Q: A phenylalanine stands out in one loop of this site, between a proline and a lysine. The target is a DUF3077 domain-containing protein from Pseudomonadaceae, and the binder is a nanobody.

Target: MQAKTLKSLIADHGVSFDAATIMNALVKTGHAEVFQYPSTTGSGVMKSFKRLTDQAEHLGVNKASMGHPFKTEPKFYAETFADLLNVVVCQLHEETAALAAAREGLEAV

Starting binder: QVQLQESGGGLVQPGGSLRLSCIASGRTFSIRVIGWFRQVPGKERTFVSGITWDGSKTYYVNSVKGRFTISRDRAKNTVYLQMNSLKPEDTAVYYCAAYTQGRGPVYWGQGTQVTVSS

Structure prediction before any mutation:
Amino acid sequence: MQAKTLKSLIADHGVSFDAATIMNALVKTGHAEVFQYPSTTGSGVMKSFKRLTDQAEHLGVNKASMGHPFKTEPKFYAETFADLLNVVVCQLHEETAALAAAREGLEAV
Amino acid sequence: QVQLQESGGGLVQPGGSLRLSCIASGRTFSIRVIGWFRQVPGKERTFVSGITWDGSKTYYVNSVKGRFTISRDRAKNTVYLQMNSLKPEDTAVYYCAAYTQGRGPVYWGQGTQVTVSS
């Protein structure tokens, strides 16, 4: 399977979600995680980026970053992109359901 | 699936030198980069120096440039940190860590104590 950037897949398929929305949903569902890496200049403080977990093995791969030796960049398979989008849609639905439930709690009584 | 073992720590006077070693075993083919980190009790672990597994690039934080040298012995799967002109502020537990390809965790050694005291 050939892996592509998230931006490329979004453009290829005319998808309404931006890359940030997709990655945030993937983190919330455990398909991606915040992973620490060191700043290699200055004081050596730890920074973070998002990468794919084992739960996302069928959705994509973490490739070595061209610009930083301690980072990876996620790439995604076109063949399972629909499954990826379904994960995102399900997570966003949960978020709207949580808002609806909170509103109902305020209207009780 | 990568094991790391540090050695070479100890007690030295200010201005002294130590050489730390980090021996890698297991699935060493998966390693992208090895970093040295240090931690003082009660504080977060911070980066000190790093080297790509192929040895092509090295990295140093500002506070150690010119004093510390990172190197690799390809035949022995070992990374060295030569620490010269040691200062009391270099006192810490030193860890080596391997960042691997794919989605593996960071693999850490157990640490070696470096104490620089007058």
């Amino acid at each position: 399977m050939q892996a592509k950037t998230l931006k490329s897949l979004i453009a290829d398929h005319g998808v309404s979600f931006d890359a940030a929305t997709i990655m945030n949903a993937l983190v919330k569902t455990g398909h991606a995680e915040v992973f620490q890496y060191p700043s290699t200049t200055g004081s050596g403080v730890m920074k973070s980026f998002k990468r794919l977990t084992d739960q996302a093995e069928h959705l994509g791969v973490n490739k070595a970053s061209m610009g930083h030796p301690f980072k990876t960049e996620p790439k995604f398979y076109a063949e399972t992109f629909a499954d990826l989008l379904n994960v995102v849609v399900c997570q966003l639905h949960e978020e709207t359901a949580a808002l609806a439930a909170a509103r109902e709690g305020l209207e009780a009584v | 699936q990568v094991q790391l073992q540090e050695s070479g720590g100890g007690l030295v006077q200010p201005g002294g030198s130590l050489r730390l070693s980090c021996i890698a075993s297991g699935r060493t083919f998966s390693i992208r980069v090895i970093g040295w980190f240090r931690q003082v009790p009660g504080k977060e672990r911070t980066f000190v120096s790093g080297i790509t597994w192929d040895g092509s690039k090295t990295y140093y934080v500002n506070s150690v440039k010119g004093r510390f040298t990172i190197s690799r012995d390809r035949a022995k799967n070992t990374v060295y940190l030569q620490m010269n002109s040691l200062k009391p502020e270099d006192t810490a537990v030193y860890y080596c860590a391997a960042y691997t390809q794919g989605r593996g965790p960071v693999y850490w050694g157990q640490g070696t104590q470096v104490t620089v005291s007058s």

How do they meet?

A: All structures and binding effects here are predictions from computer models, not measurements. Numbering runs sequentially along each chain, without an antibody scheme. That phenylalanine is target Phe70, touched by binder Val33 in CDR1, Phe47 in the framework and Tyr99 in CDR3. CDR3 also reaches target Phe35 and the stretch from Arg51 to Asp54.

Q: Relative to the start, is the R32Y variant a tighter or a looser binder?

A: Looser, by prediction. Arg32 in CDR1 hydrogen-bonds to the backbone of target Pro69. Losing that bond may matter, but the tyrosine variant has no reliable pose to confirm it.

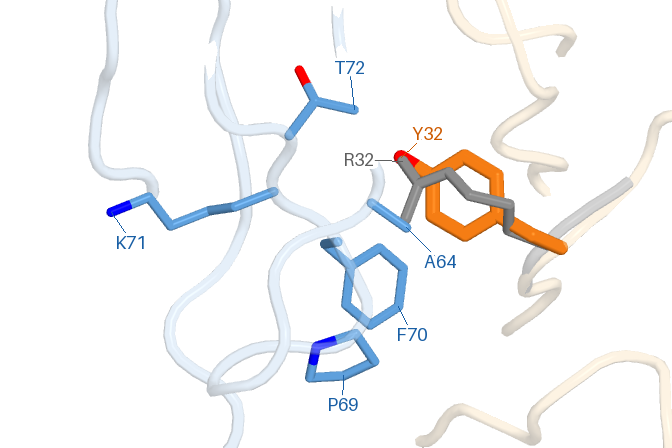
R32Y beside target Pro69, Phe70 and Lys71, with the old side chain gray, the new one orange and target residues blue. Each close-up shows one of several predicted models, with close polar atoms joined by dashes; some don't hold up in repeat predictions, and the text doesn't count them.

Q: Where does Y99F+V106L belong: stronger binder, weaker binder or no change?

A: Predicted much weaker. Binder Tyr99 and Val106 both lie against target Phe35. One edit removes a hydroxyl and the other adds bulk, but the resulting placement is uncertain, and neither can be blamed alone.

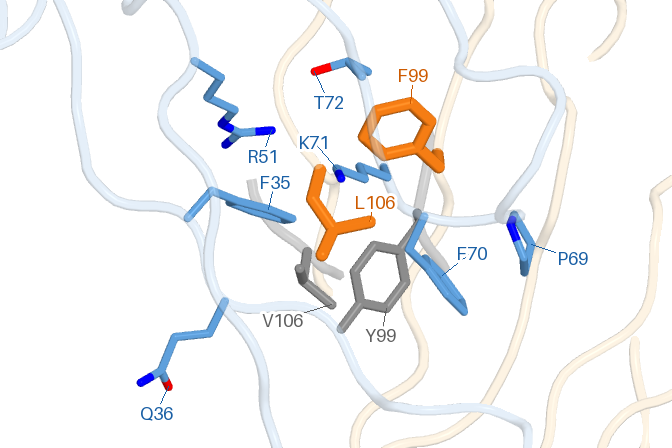
Y99F+V106L near target Phe35, Arg51 and Phe70.

Q: Were the binder to carry R32Y+Y99W, how would it fare?

A: Likely far worse. The original residues meet target Pro69, Phe70 and Phe35. With new rings at both positions, no dependable arrangement emerges to show what each does.

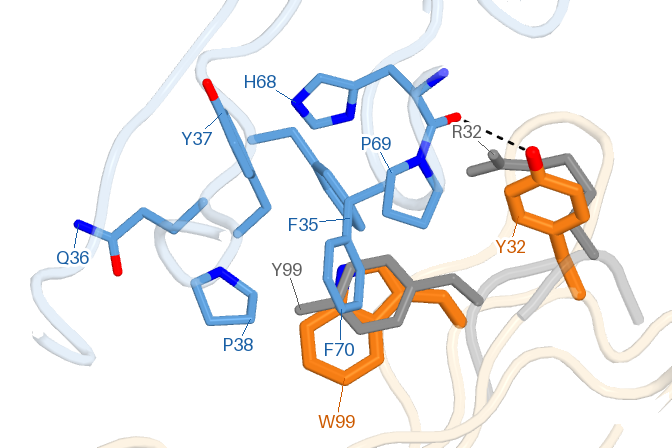
R32Y+Y99W near target Phe35, Pro69 and Phe70.

Q: Does Y59D tighten or loosen binding?

A: It is predicted to loosen it greatly. Tyr59 in CDR2 rests against target Thr40 and Pro69. Aspartate's contacts are unresolved, but a short, charged group plausibly cannot replace a ring against proline.

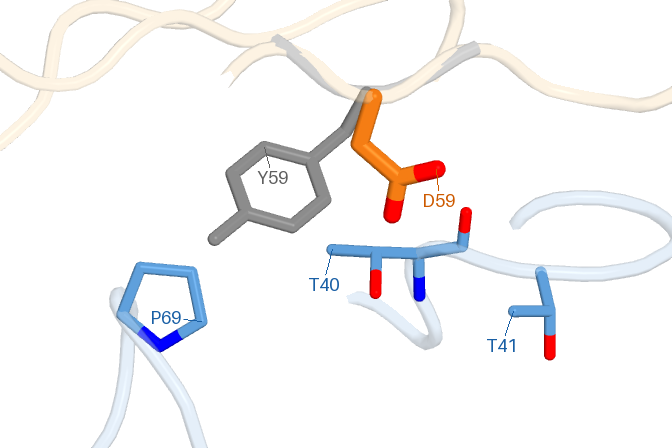
Y59D laid onto the earlier pose, beside target Thr40, Thr41 and Pro69.

Q: Is G104Q stronger, weaker or unchanged?

A: Much weaker in the model, with no settled pose. The backbone of Gly104 in CDR3 hydrogen-bonds to target Arg51. A side chain may crowd this spot or disfavor the loop shape that presents the bond.

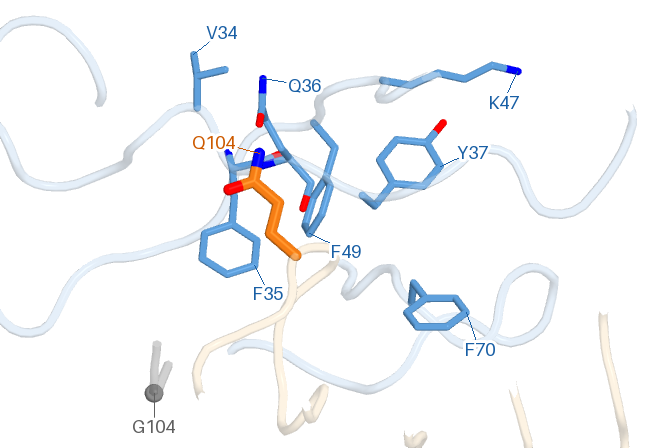
G104Q laid onto the earlier pose, near target Phe35, Tyr37 and Phe49.

Q: How would the binder fare with Y99K?

A: Likely far worse. Binder Tyr99 meets two aromatic rings, target Phe35 and Phe70. The lysine variant cannot be placed reliably, and a flexible, charged chain probably suits that nonpolar surface poorly.

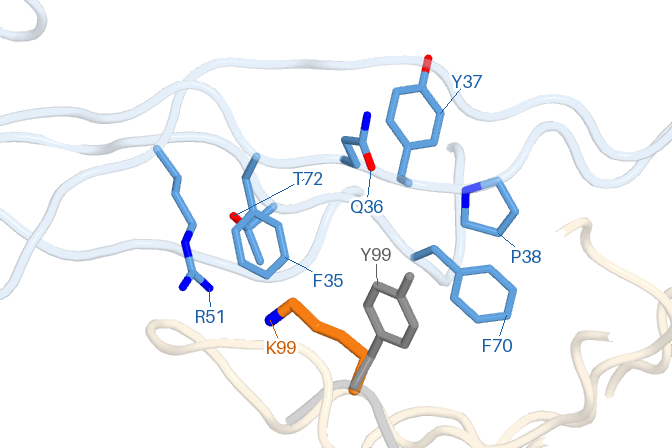
Y99K laid onto the earlier pose, near target Phe35, Arg51 and Phe70.

Q: Is G35L tighter or looser?

A: Predicted tighter, and it becomes the running best. Gly35 in CDR1 only grazes target Phe70, whereas leucine sits against both Pro38 and Phe70, probably filling a hydrophobic gap. Binder Arg32 gains contact with target Phe70 and hydrogen bonds to the backbones of His68 and Phe70. Binder Phe47, however, gives up target Thr40, Phe70 and a backbone bond with Gly44.

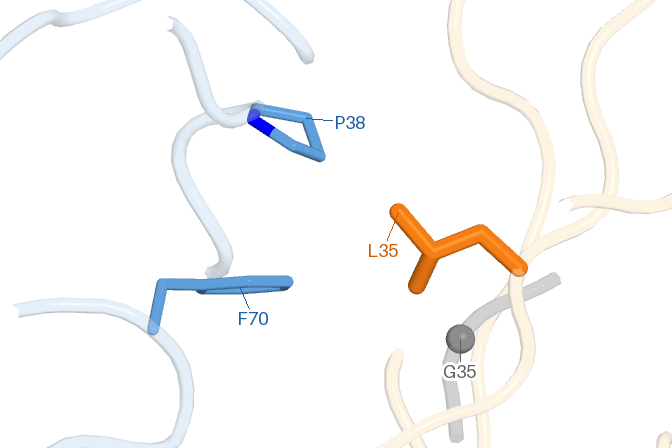
G35L beside target Pro38 and Phe70.

Q: With that leucine carried forward, is Y99T stronger, weaker or no different?

A: Computed to be much weaker. In the running best, Tyr99 touches target Phe35, Tyr37 and Phe70 and hydrogen-bonds to the backbone of Gln36. Threonine is probably too short to span them, though its placement is uncertain.

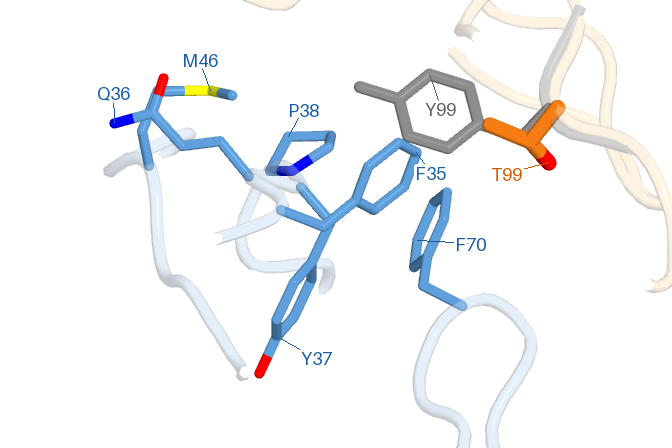
Y99T laid onto the earlier pose, near target Phe35, Tyr37 and Phe70.

Q: How would Y99W fare against the running best?

A: Likely worse. Tryptophan keeps target Phe35 and Phe70 and adds Pro38, but loses Tyr37 and the bond to Gln36. A larger ring apparently does not make up for tyrosine's particular fit.

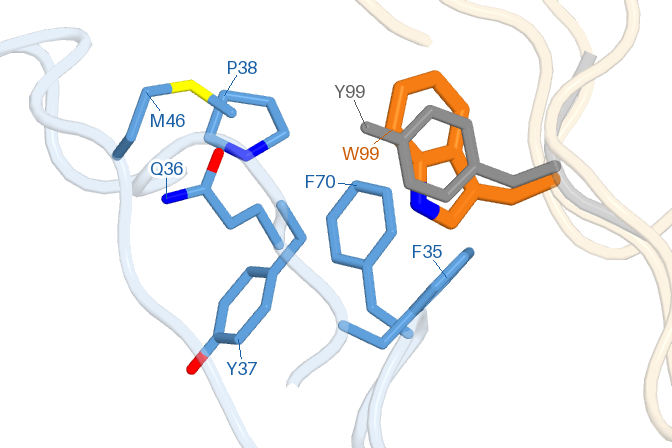
Y99W among target Phe35, Tyr37, Pro38 and Phe70.

Q: Does R103F give a tighter or a looser binder?

A: Tighter, by prediction, so it joins G35L in the running best. Arg103 in CDR3 touches target Thr53 and Asp54 and makes hydrogen bonds with Arg51, Thr53 and Gly60. Phenylalanine gives up those bonds but lies across target Leu52, Thr53, Asp54, Glu57 and Val61, while the backbone of binder Gly102 gains a bond to target Asn62. Broader packing seems to outweigh the lost bonds, even beside acidic residues.

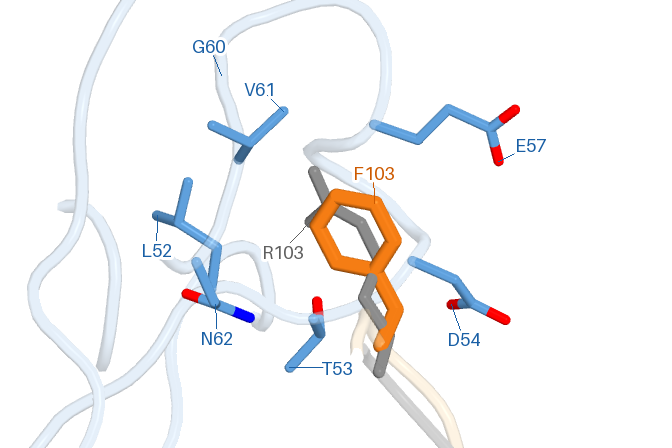
R103F beside target Leu52, Thr53, Asp54, Glu57 and Val61.

Q: Which bin takes Y99L+F103L: stronger, weaker or no change?

A: Predicted much weaker, without a trustworthy pose. The binder loses one ring against target Phe35, Tyr37 and Phe70 and another against Leu52 and Val61. Hydrophobicity alone seems insufficient, though either edit could be responsible.

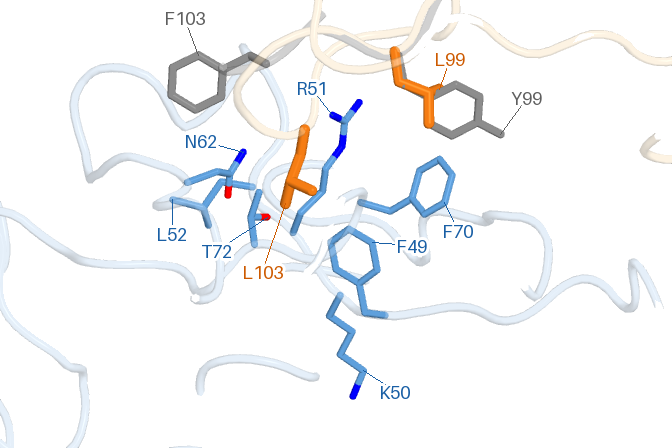
Y99L+F103L laid onto the earlier pose, near target Arg51, Leu52 and Phe70.

Q: Were the binder to carry L35K+Y59N, how would it do?

A: Likely far worse. Binder Leu35 covers target Pro38 and Phe70, and binder Tyr59 meets target Thr40. The more polar replacements may forfeit that packing, but their contacts are unclear and their effects inseparable.

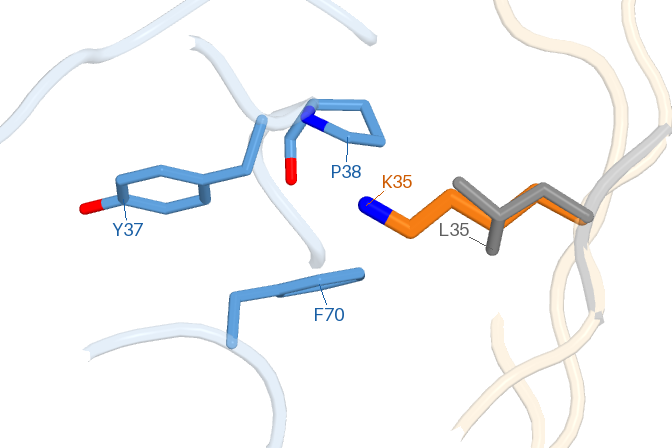
L35K from this pair, laid onto the earlier pose beside target Tyr37, Pro38 and Phe70.

Q: Is L35Y tighter or looser than the running best?

A: Far looser in the model. Like leucine, tyrosine touches target Pro38 and Phe70. Binder Arg32, though, loses its bonds to the backbone of target His68, Pro69 and Phe70, gaining only packing against Pro69. The bulkier ring may disturb the fit along that loop.

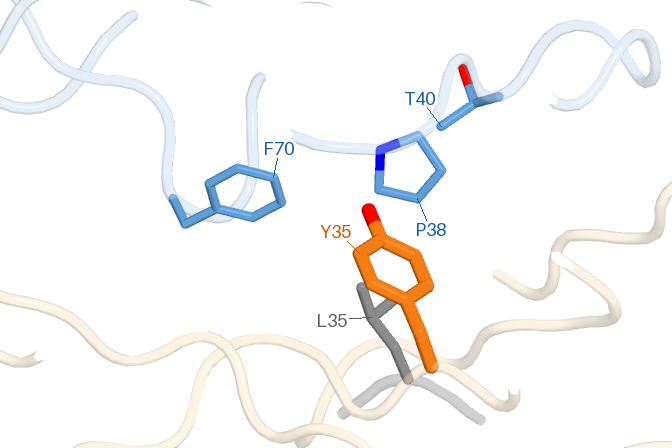
L35Y beside target Pro38, Thr40 and Phe70.

Q: Does L35S+G104M count as stronger, weaker or unchanged?

A: Predicted much weaker. Serine offers less surface to target Pro38 and Phe70, and methionine adds bulk where the binder's backbone bonds to target Arg51. Either could hurt, and no clear pose emerges.

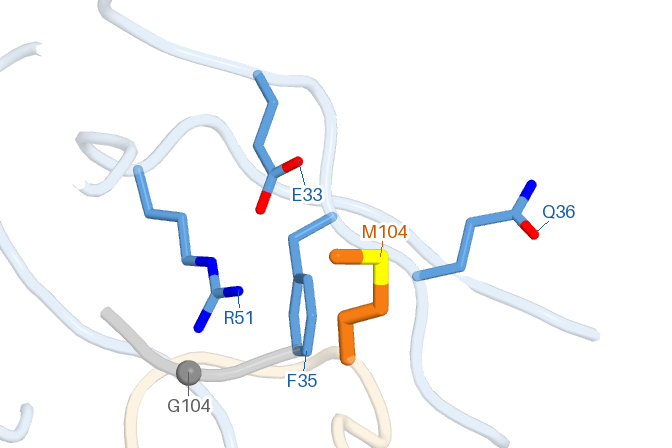
G104M from this pair, laid onto the earlier pose near target Glu33, Phe35 and Arg51.

Q: How would a Y99M variant fare?

A: Likely far worse. Methionine still reaches target Phe35, Tyr37 and Phe70, but the bond to Gln36 is gone. That loss, or the absence of a flat, rigid ring, may account for the drop.

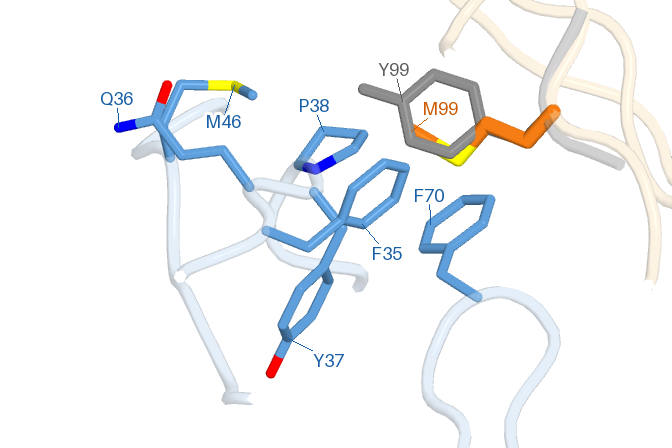
Y99M among target Phe35, Gln36, Tyr37 and Phe70.

Q: Does G102A bind more tightly or more loosely?

A: Much more loosely, by prediction. The backbone of Gly102 in CDR3 bonds to target Asn62, whereas alanine only brushes Arg51 and Asn62. The loop may need a bend that glycine adopts more easily.

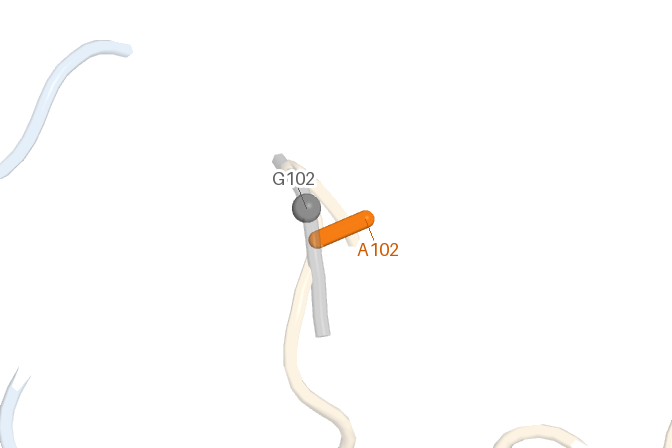
G102A, with no target residue close enough to be drawn.

Q: Where does R32Y+V106S fall: stronger, weaker or no change?

A: Predicted stronger, and both edits enter the running best. Binder Arg32 bonds to three backbone sites on the target loop. Tyr32 keeps only the bond to Phe70 but spreads over Ala64, Pro69, Phe70, Lys71 and Thr72. Binder Ser106 touches target Phe35 as valine does. Binder Phe47 and Tyr59 gain target Phe70 while Tyr99 loses it, binder Gln101 gains target Lys63, and binder Val33 loses target Pro69.

R32Y alone is unfavorable in the starting design, so the difference may lie in the edits kept since, in V106S, or in both. Neither new edit can take sole credit.

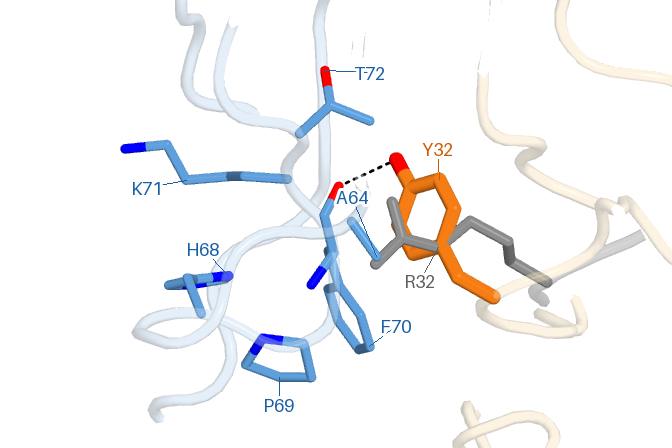
R32Y from this pair, beside target Ala64, Pro69, Phe70, Lys71 and Thr72.

Q: How would this running best fare with L35K alone?

A: Likely far worse. Leucine's contact with target Pro38 and Phe70 gives way to an uncertain pose. Placing a charge against those nonpolar rings is probably costly.

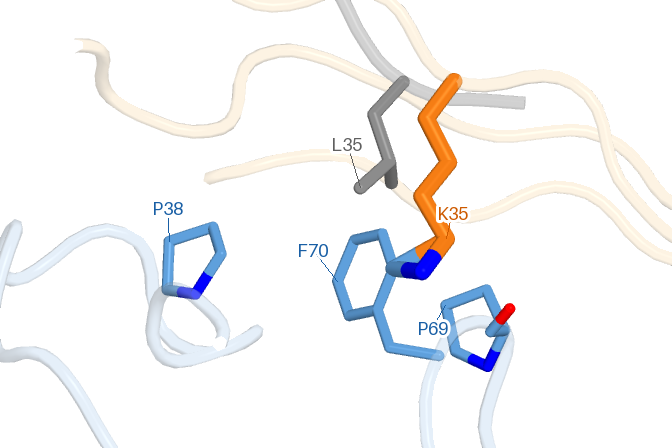
L35K laid onto the earlier pose, near target Pro38, Pro69 and Phe70.

Q: Is L35T tighter or looser?

A: Predicted far looser. Threonine is shorter and more polar than leucine and may fail to bridge target Pro38 and Phe70, although its contacts cannot be assigned.

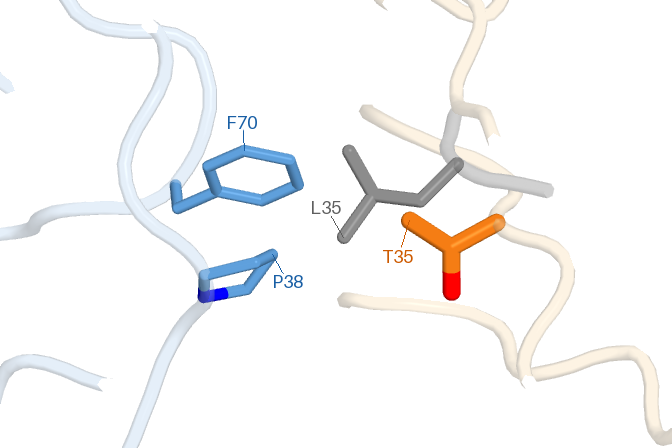
L35T laid onto the earlier pose, beside target Pro38 and Phe70.

Q: Which design is best overall?

A: The one carrying R32Y+G35L+R103F+V106S. It is predicted to bind far better than the start, with a confidently modelled interface.

Its sequence: QVQLQESGGGLVQPGGSLRLSCIASGRTFSIYVILWFRQVPGKERTFVSGITWDGSKTYYVNSVKGRFTISRDRAKNTVYLQMNSLKPEDTAVYYCAAYTQGFGPSYWGQGTQVTVSS

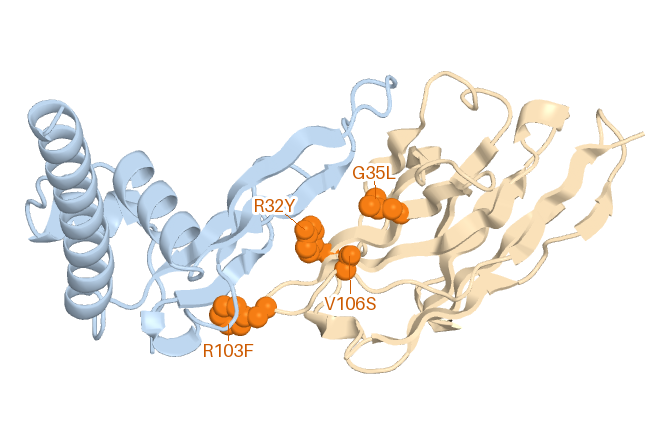
The final complex, with the target pale blue, the binder pale orange and side chains that differ from the start as orange spheres.

Q: What does this target want from a binder?

A: The predictions favor close packing around target Phe70 and on the patch containing Leu52 and Val61. At binder position 35 they favor leucine against target Pro38 and Phe70 over glycine, threonine, lysine or tyrosine. At binder position 103, phenylalanine is preferred to arginine. Tyrosine at binder position 32 covers the Phe70 loop, but is favored only in the design that also has Leu35, Phe103 and Ser106.

They also favor keeping binder Tyr99 against target Phe35 and Tyr37, binder Tyr59 against target Thr40 and Pro69, and the binder's glycines at 102 and 104, whose backbones bond to target Asn62 and Arg51. The things to avoid are charges at binder positions 35, 59 and 99, side chains on those two glycines, and replacing Tyr99 merely because another residue is also hydrophobic.